# Reshaping a minibinder against an EthD family reductase

The surface this binder covered on its target, an EthD family reductase from Hyphomicrobiales, ran from a helical face across a loop to the edge of a β-strand. The binder, an 82-residue miniprotein, laid its second helix along that surface, with its first helix alongside. All structures here were computed, and every verdict on binding came from a prediction about the interface, with nothing measured.

Target sequence: MHKLIALYNHPADIIQFRQHLEQVHLPLVSKFQNLRAMRHAFDIAGGDNSPYYALVECEFDTRDAMQAALDSPEGAAAAADVPNYAAAGVTILTYEVAAQLRCERFSGDAR

Starting binder: NDDDPNETPEERRARVRRELREMRQEVRTKEALVARFAARYEEMRARGAPPDSVADQLISVRLEAMVLAAFKAKLAIFIRDN

The predicted pose of the binder on its target:
Amino acid sequence: MHKLIALYNHPADIIQFRQHLEQVHLPLVSKFQNLRAMRHAFDIAGGDNSPYYALVECEFDTRDAMQAALDSPEGAAAAADVPNYAAAGVTILTYEVAAQLRCERFSGDAR
Amino acid sequence: NDDDPNETPEERRARVRRELREMRQEVRTKEALVARFAARYEEMRARGAPPDSVADQLISVRLEAMVLAAFKAKLAIFIRDN
Repeated sequence: MHKLIALYNHPADIIQFRQHLEQVHLPLVSKFQNLRAMRHAFDIAGGDNSPYYALVECEFDTRDAMQAALDSPEGAAAAADVPNYAAAGVTILTYEVAAQLRCERFSGDAR
Repeated sequence: NDDDPNETPEERRARVRRELREMRQEVRTKEALVARFAARYEEMRARGAPPDSVADQLISVRLEAMVLAAFKAKLAIFIRDN
């Protein structure tokens, strides 16, 4: 499993940021081949000095699936759209999910 | 912005200056980030890091470089039009 997370700095115009992300940017991302899931959040908690207002998370089965999506015309269109709403800044991170931990099994066994 | 019929010339100048500052700052930030990511990629290659880790770093460099190019293009258009 491979993931992409975009972390957005606090925008000067929150209303414009939210409207553009939901109405324009996420629809562009939804066209990616091999995209398994996409999630987003606003108003991320992080304390007084947190630079981050929002995130978008994209999930792929493999590195190759993610690379194919990013290298596609749909990927280029999504990248080209970022300055239209994220002028305050964005940090984009990609990673492989290392392990899956299940906690409910401990609760059941600890009886 | 250009579509606000109530925006005075002074208000437009202030908005343009603010937007220009923001875009220039983001370009500088992305340039520094891409440079750090590229330097890490070359360091990983030089030390023989695992191929999968090197491939992931290259994808990150290329993605951030693509977004940087988008910001530079929008900045150039904004300067031309204002």

Each round made replacements in the best binder so far, called the reference, and was judged against it.

Round 1. Asp2→Ala, Lys30→Gln and Asp52→Gly came together. Asp2, in a loop, had no steady partner, Lys30 hydrogen-bonded to the backbone of target Val90, and Asp52 formed a salt bridge with target Arg63. The set was predicted to be harmless, and the start remained the reference. Gln30 let go, while Gly52 held target Arg63 through its backbone and binder Phe37 met the strand, so gains may have offset losses.

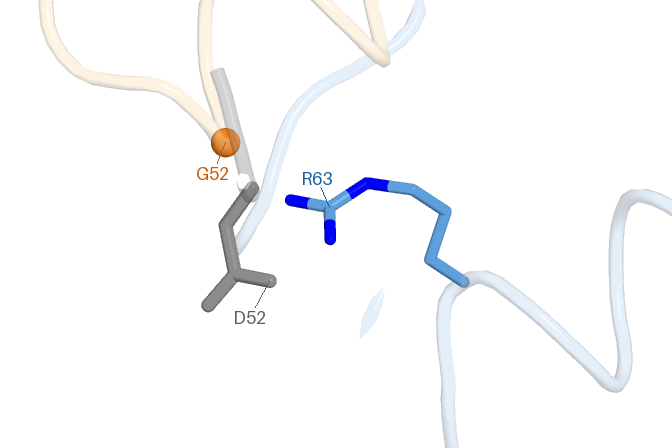
Asp52→Gly near target Arg63, with the old side chain gray, the new residue orange and the target blue. In every panel, a dashed line is a polar contact in that particular model; a bond that most other predictions lack is treated as absent in the text.

Round 2. Glu26→Ala shortened a first-helix residue that lay against target Gly89 and hydrogen-bonded to the Val90 backbone. By the model, this design was more likely to bind, and it became the reference. Ala26 only grazed target Ala87, but binder Leu33 and Phe37 now reached target Thr91 and Leu93. A smaller side chain perhaps let the helix settle against the strand.

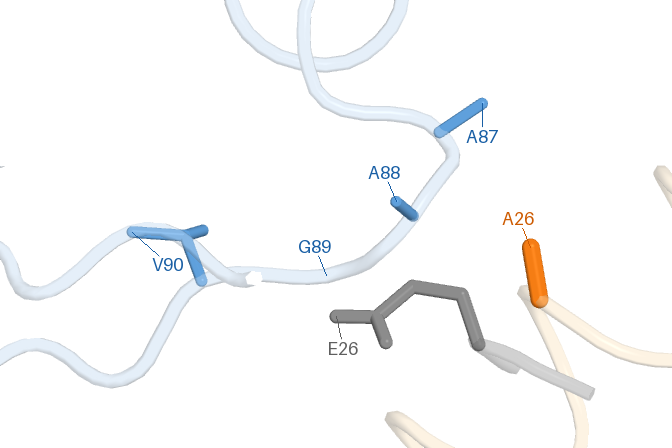
Glu26→Ala beside target Ala87, Gly89 and Val90.

Round 3. Lys30→Gln was tried alone, at the hydrogen bond to the backbone of target Val90. It was predicted to be harmless and was not kept. Glutamine made the same bond, suggesting that the positive charge was dispensable.

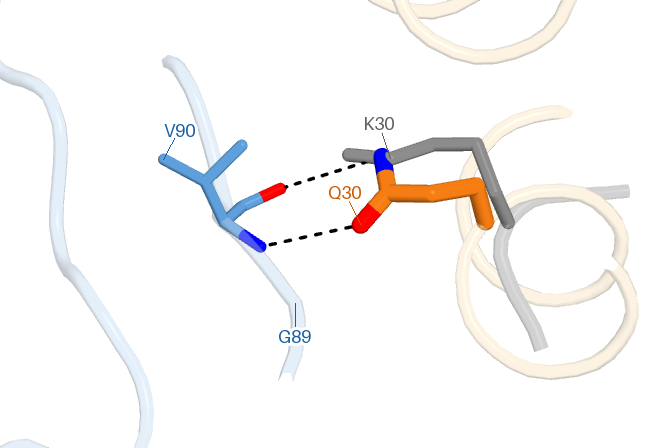
Lys30→Gln with target Gly89 and Val90.

Round 4. Lys30→Gln, facing target Val90, was paired with Pro51→Glu, at a second-helix position with no lasting target contact. The model found binding about as likely, so the reference stood. Gln30 kept the backbone bond, and Glu51 found no partner, which probably explains its small effect.

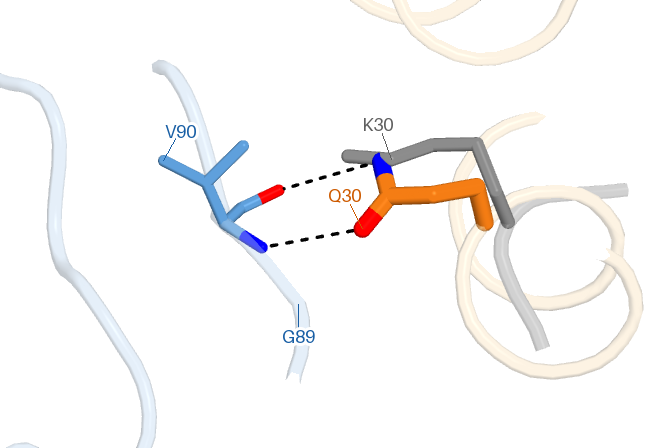
Lys30→Gln next to target Gly89 and Val90.

Round 5. Ser60→Ala removed a second-helix hydroxyl at a position hydrogen-bonded to target Thr94. The loss was predicted to be harmless, though it was not adopted. Alanine merely brushed Thr94. Those bonds may have been worth little more than the bonds to water they displaced.

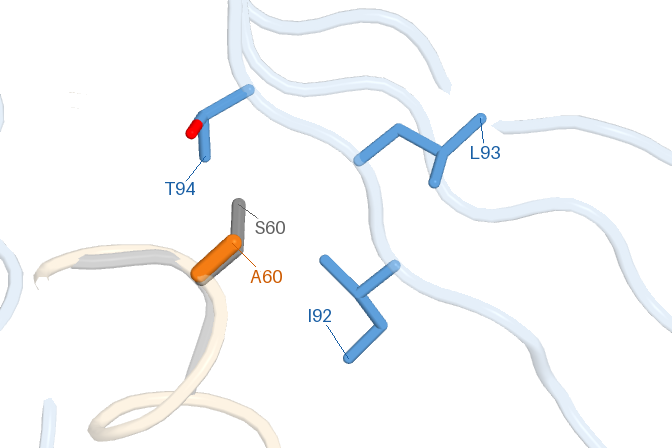
Ser60→Ala by target Ile92, Leu93 and Thr94.

Round 6. Phe71→Met replaced a ring late in the second helix that rested on target Val82, Pro83, Ala86 and Ala87. The design was much less likely to bind, by the model. Methionine reached only Pro83, so a slim, flexible chain apparently covered this nonpolar patch poorly.

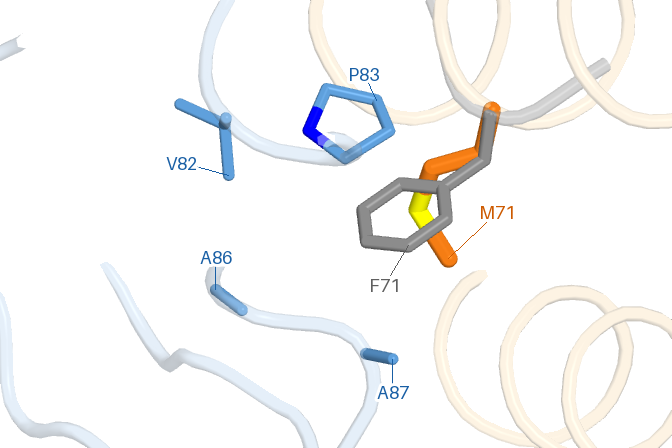
Phe71→Met among target Val82, Pro83, Ala86 and Ala87.

Round 7. Ile59→Phe and Glu64→Lys altered the middle of the second helix. Ile59 had touched target Arg63, Met66 and Gln67, while Glu64 leaned on target Ile92 and bonded to its backbone. The pair was predicted to be very harmful. Phe59 traded target Arg63 for Leu70, Lys64 kept the bond but lost the packing, and first-helix contacts with the strand disappeared. Either the bulk or the charge reversal could have been responsible.

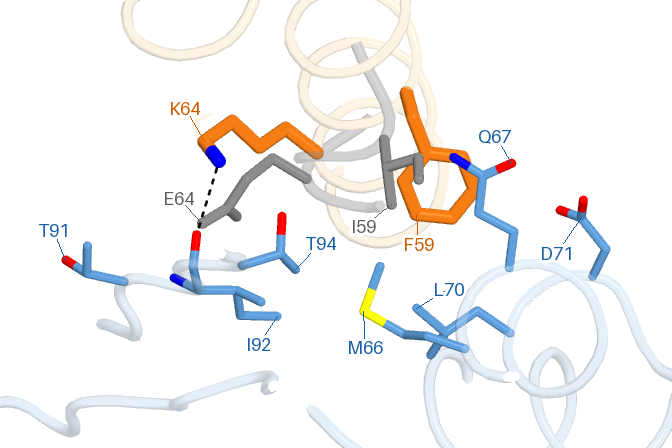
Ile59→Phe and Glu64→Lys with target Met66, Gln67, Leu70 and Ile92.

Round 8. Lys30→Gln and Asp52→Gly, facing target Val90 and Arg63, were joined by Leu63→Arg, where leucine had nestled against target Leu4, Leu70 and Ile92. The trio was predicted to be helpful, and all were carried forward. The binder's new arginine lay along target Leu70, Ala79 and Ile92 and hydrogen-bonded to the Gly75 backbone. Gly52 gave up a salt bridge but removed a negative charge near target Glu96. Either change might have contributed, but neither was isolated.

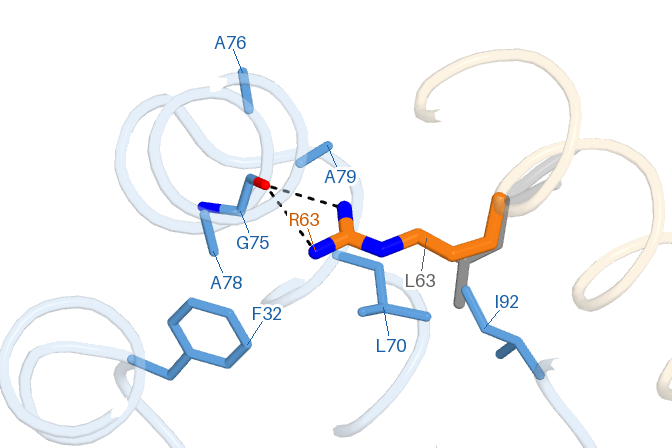
Binder Leu63→Arg amid target Leu70, Gly75, Ala79 and Ile92.

Round 9. Ala55→Glu, Asp56→Trp and Glu64→Tyr came next. Ala55 had touched target Arg63, Asp56 had a salt bridge to it plus hydrogen bonds with target His2 and Thr94, and Glu64 held the strand at Thr91 and Ile92. By the model, binding became far less likely. The binder could not be placed reliably, leaving no contacts to interpret, though crowding of the polar cluster around Asp56 was a plausible cause.

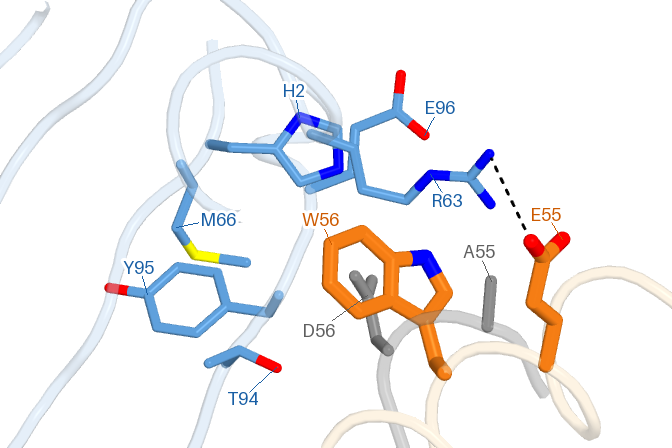
Asp56→Trp and Ala55→Glu near target His2, Arg63 and Thr94.

Round 10. Ile59→Met put an unbranched chain where isoleucine met target Arg63, Met66 and Gln67. This was predicted to be harmful. Methionine retained only Gln67, and binder Gly52 and Ala55 lost hold of target Arg63. Thinner coverage of this target helix probably outweighed new hydrogen bonds from the binder's own Arg63.

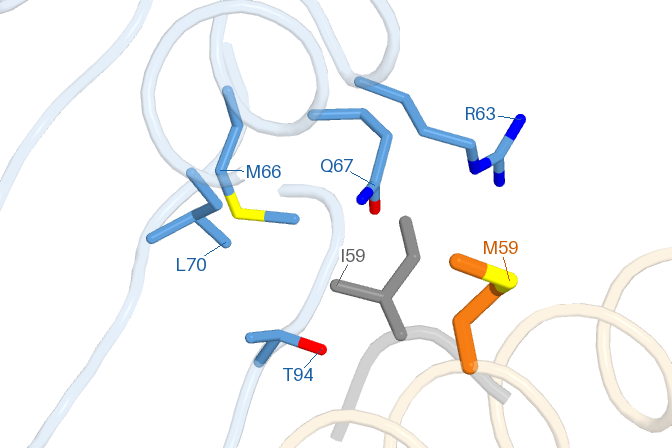
Ile59→Met facing target Arg63, Met66 and Gln67.

Round 11. Ala70→Val and Phe71→Gln changed neighbors that together covered target Ala80, Val82, Pro83, Ala86 and Ala87. The model rated the result far less likely to bind and gave it no dependable placement. A polar amide seemed ill suited to that greasy patch, although valine's bulk may also have mattered.

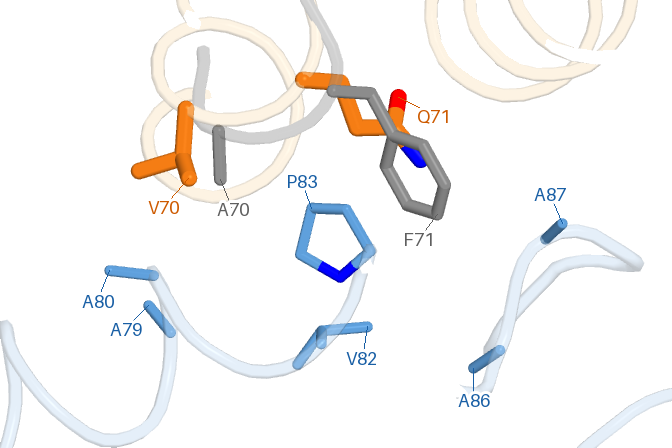
Phe71→Gln and Ala70→Val, overlaid on the reference pose, with target Ala80, Pro83 and Ala87.

Round 12. Phe37→Thr removed a first-helix ring from target Thr91 and Leu93, while Arg63→Leu withdrew the binder arginine bonded to target Gly75. Together they were predicted to be helpful, giving a new reference. Leu63 contacted target Leu70 and Ile92, and Thr37 touched nothing consistently. However, binder Leu33 gained target Gly89 and Val90, and binder Arg36 hydrogen-bonded to Thr91. The first helix may have fitted better, but the credit could not be divided.

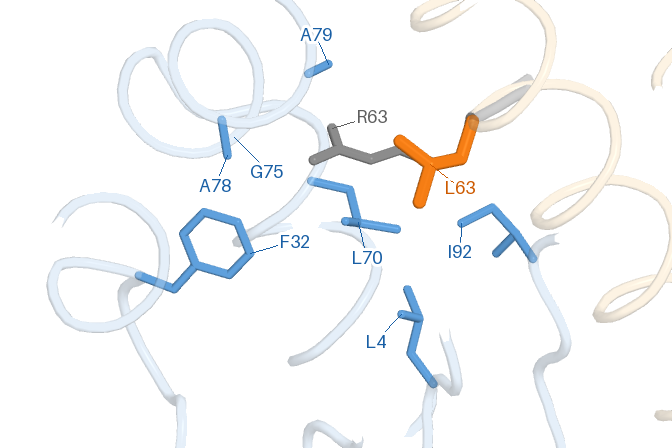
Binder Arg63→Leu among target Leu70, Gly75 and Ile92.

Round 13. Ile59→Phe returned alone, at the contact with target Arg63, Met66 and Gln67. It was predicted to be harmless, leaving the reference unchanged. Unlike methionine, the ring kept target Met66 and added Leu70, and binder Arg62 formed a salt bridge with target Asp71. This pointed to Glu64→Lys as the likelier problem in round 7, although the reference had since changed.

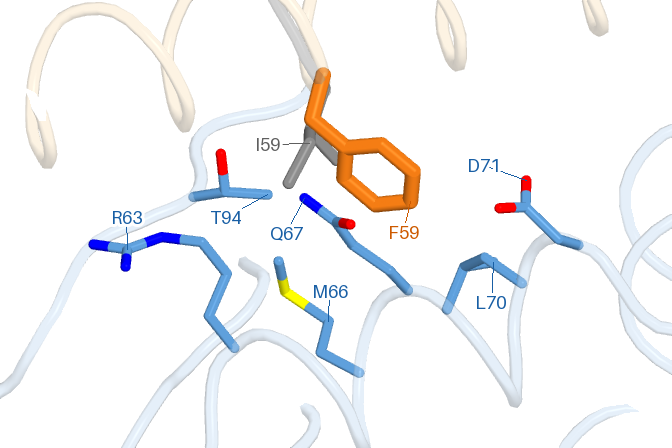
Ile59→Phe beside target Met66, Gln67, Leu70 and Asp71.

Round 14. Ser60→Val and Glu64→Gln replaced residues hydrogen-bonded to the target strand, serine at Ile92 and Thr94 and glutamate at Ile92. Binding was less likely, by the model. Gln64 preserved its bond, Val60 made only nonpolar contact, and binder Leu33 and Arg36 disengaged. Since alanine had been tolerated at position 60, valine's branching or the lost charge at 64 seemed better explanations than the missing hydroxyl.

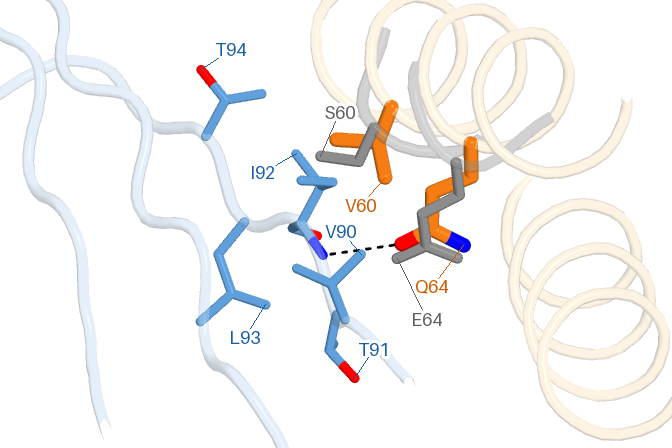
Ser60→Val and Glu64→Gln along target Thr91, Ile92 and Thr94.

Round 15. Leu33→Ile, Leu63→Tyr and Phe71→Leu spanned both helices. On the target, Leu33 had touched Gly89 and Val90, Leu63 had met Leu70 and Ile92, and Phe71 had covered Pro83, Ala86 and Ala87. The combination was predicted to be harmless and was not retained. Leu71 kept only target Pro83, but Ile33 added Thr91 and Tyr63 bonded to the backbones of Gly75 and Ala79, possibly compensating for the lost ring.

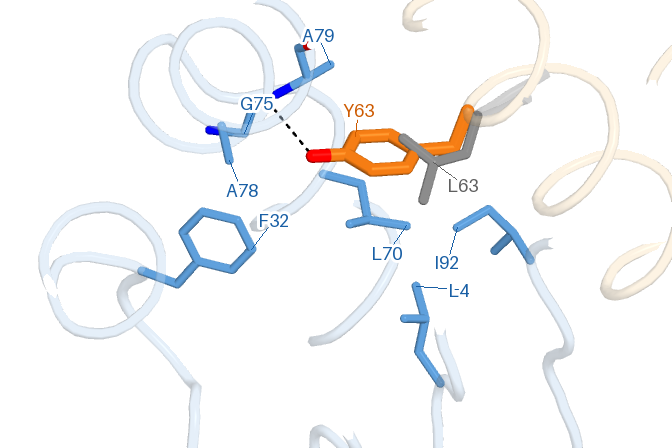
Leu63→Tyr with target Leu70, Gly75, Ala79 and Ile92.

Round 16. Leu33→Tyr enlarged the residue over target Gly89 and Val90, and Gln57→His changed one that skimmed target Thr94. The model judged the pair harmful. Tyr33 added a hydrogen bond to target Asn9, and His57 stayed peripheral. Binder Ser60 and Val67 lost packing against the strand, hinting at a shifted fit, but the contacts gave no clear cause.

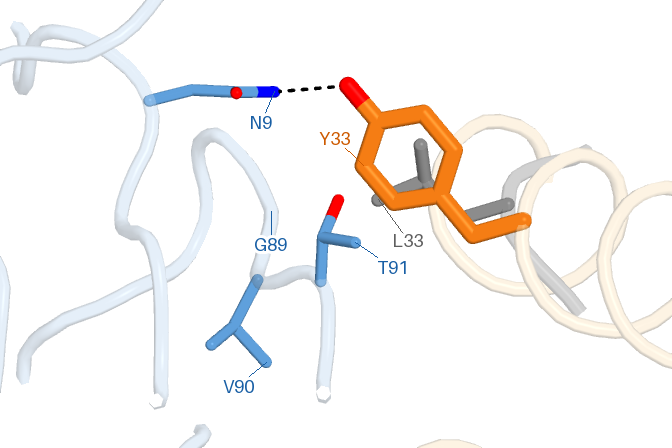
Leu33→Tyr near target Asn9, Gly89 and Val90.

Round 17. Leu63→Tyr, Glu64→Tyr and Lys74→Leu all fell on the second helix. Leu63 had touched target Leu70 and Ile92, while Glu64 and Lys74 bonded to the target backbone at Ile92 and Pro83, respectively. The set was predicted to be strongly harmful. Tyr63 repeated its round 15 contacts and Tyr64 kept the Ile92 bond, but Leu74 made no hydrogen bond and binder Leu33 and Arg36 came away. A ring at 64 may have displaced the first helix, though this was not tested alone.

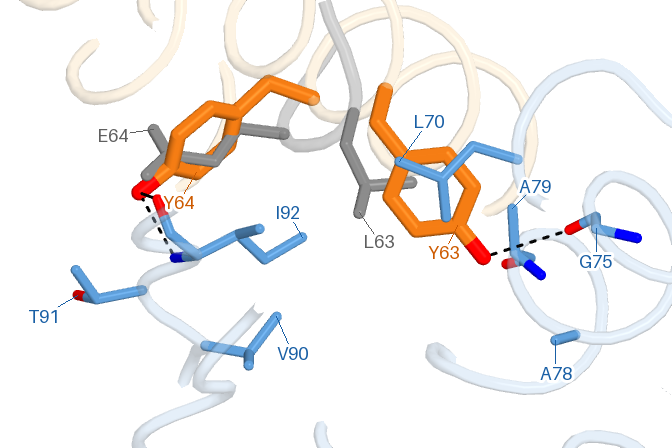
Leu63→Tyr and Glu64→Tyr with target Leu70, Gly75, Thr91 and Ile92.

The best design came from round 12 and differed from the start by Glu26→Ala, Lys30→Gln, Phe37→Thr and Asp52→Gly. By the model, it was far more likely to bind than the starting binder, and its interface was predicted with confidence.

Final binder: NDDDPNETPEERRARVRRELREMRQAVRTQEALVARTAARYEEMRARGAPPGSVADQLISVRLEAMVLAAFKAKLAIFIRDN

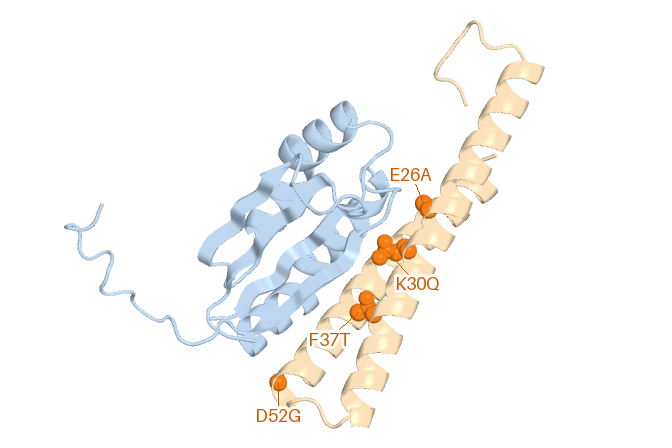
The final complex, with the target pale blue, the binder pale orange and side chains that differ from the start as orange spheres.

On the target's helical face, the predictions favored broad nonpolar cover from the binder's second helix. Position 59 suited isoleucine or phenylalanine over methionine. Position 71 suited phenylalanine around target Pro83: methionine was costly there, and leucine passed only alongside other replacements. Position 63 was more permissive, with leucine, arginine and tyrosine each reaching target Leu70 and Ile92 in designs that held up.

At the polar contacts, the predictions favored keeping binder Asp56 between target His2 and Arg63, a small residue at 60, Glu64 on the strand edge and Lys74 by target Pro83, though most of that evidence came from combined replacements. The first helix did best with alanine at 26, a hydrogen-bond donor at 30, and Leu33 and Arg36 seated against target Gly89 to Thr91. The combinations to avoid were those that put large rings at binder positions 33, 56 or 64, removed the negative charge at 64, or made position 71 polar.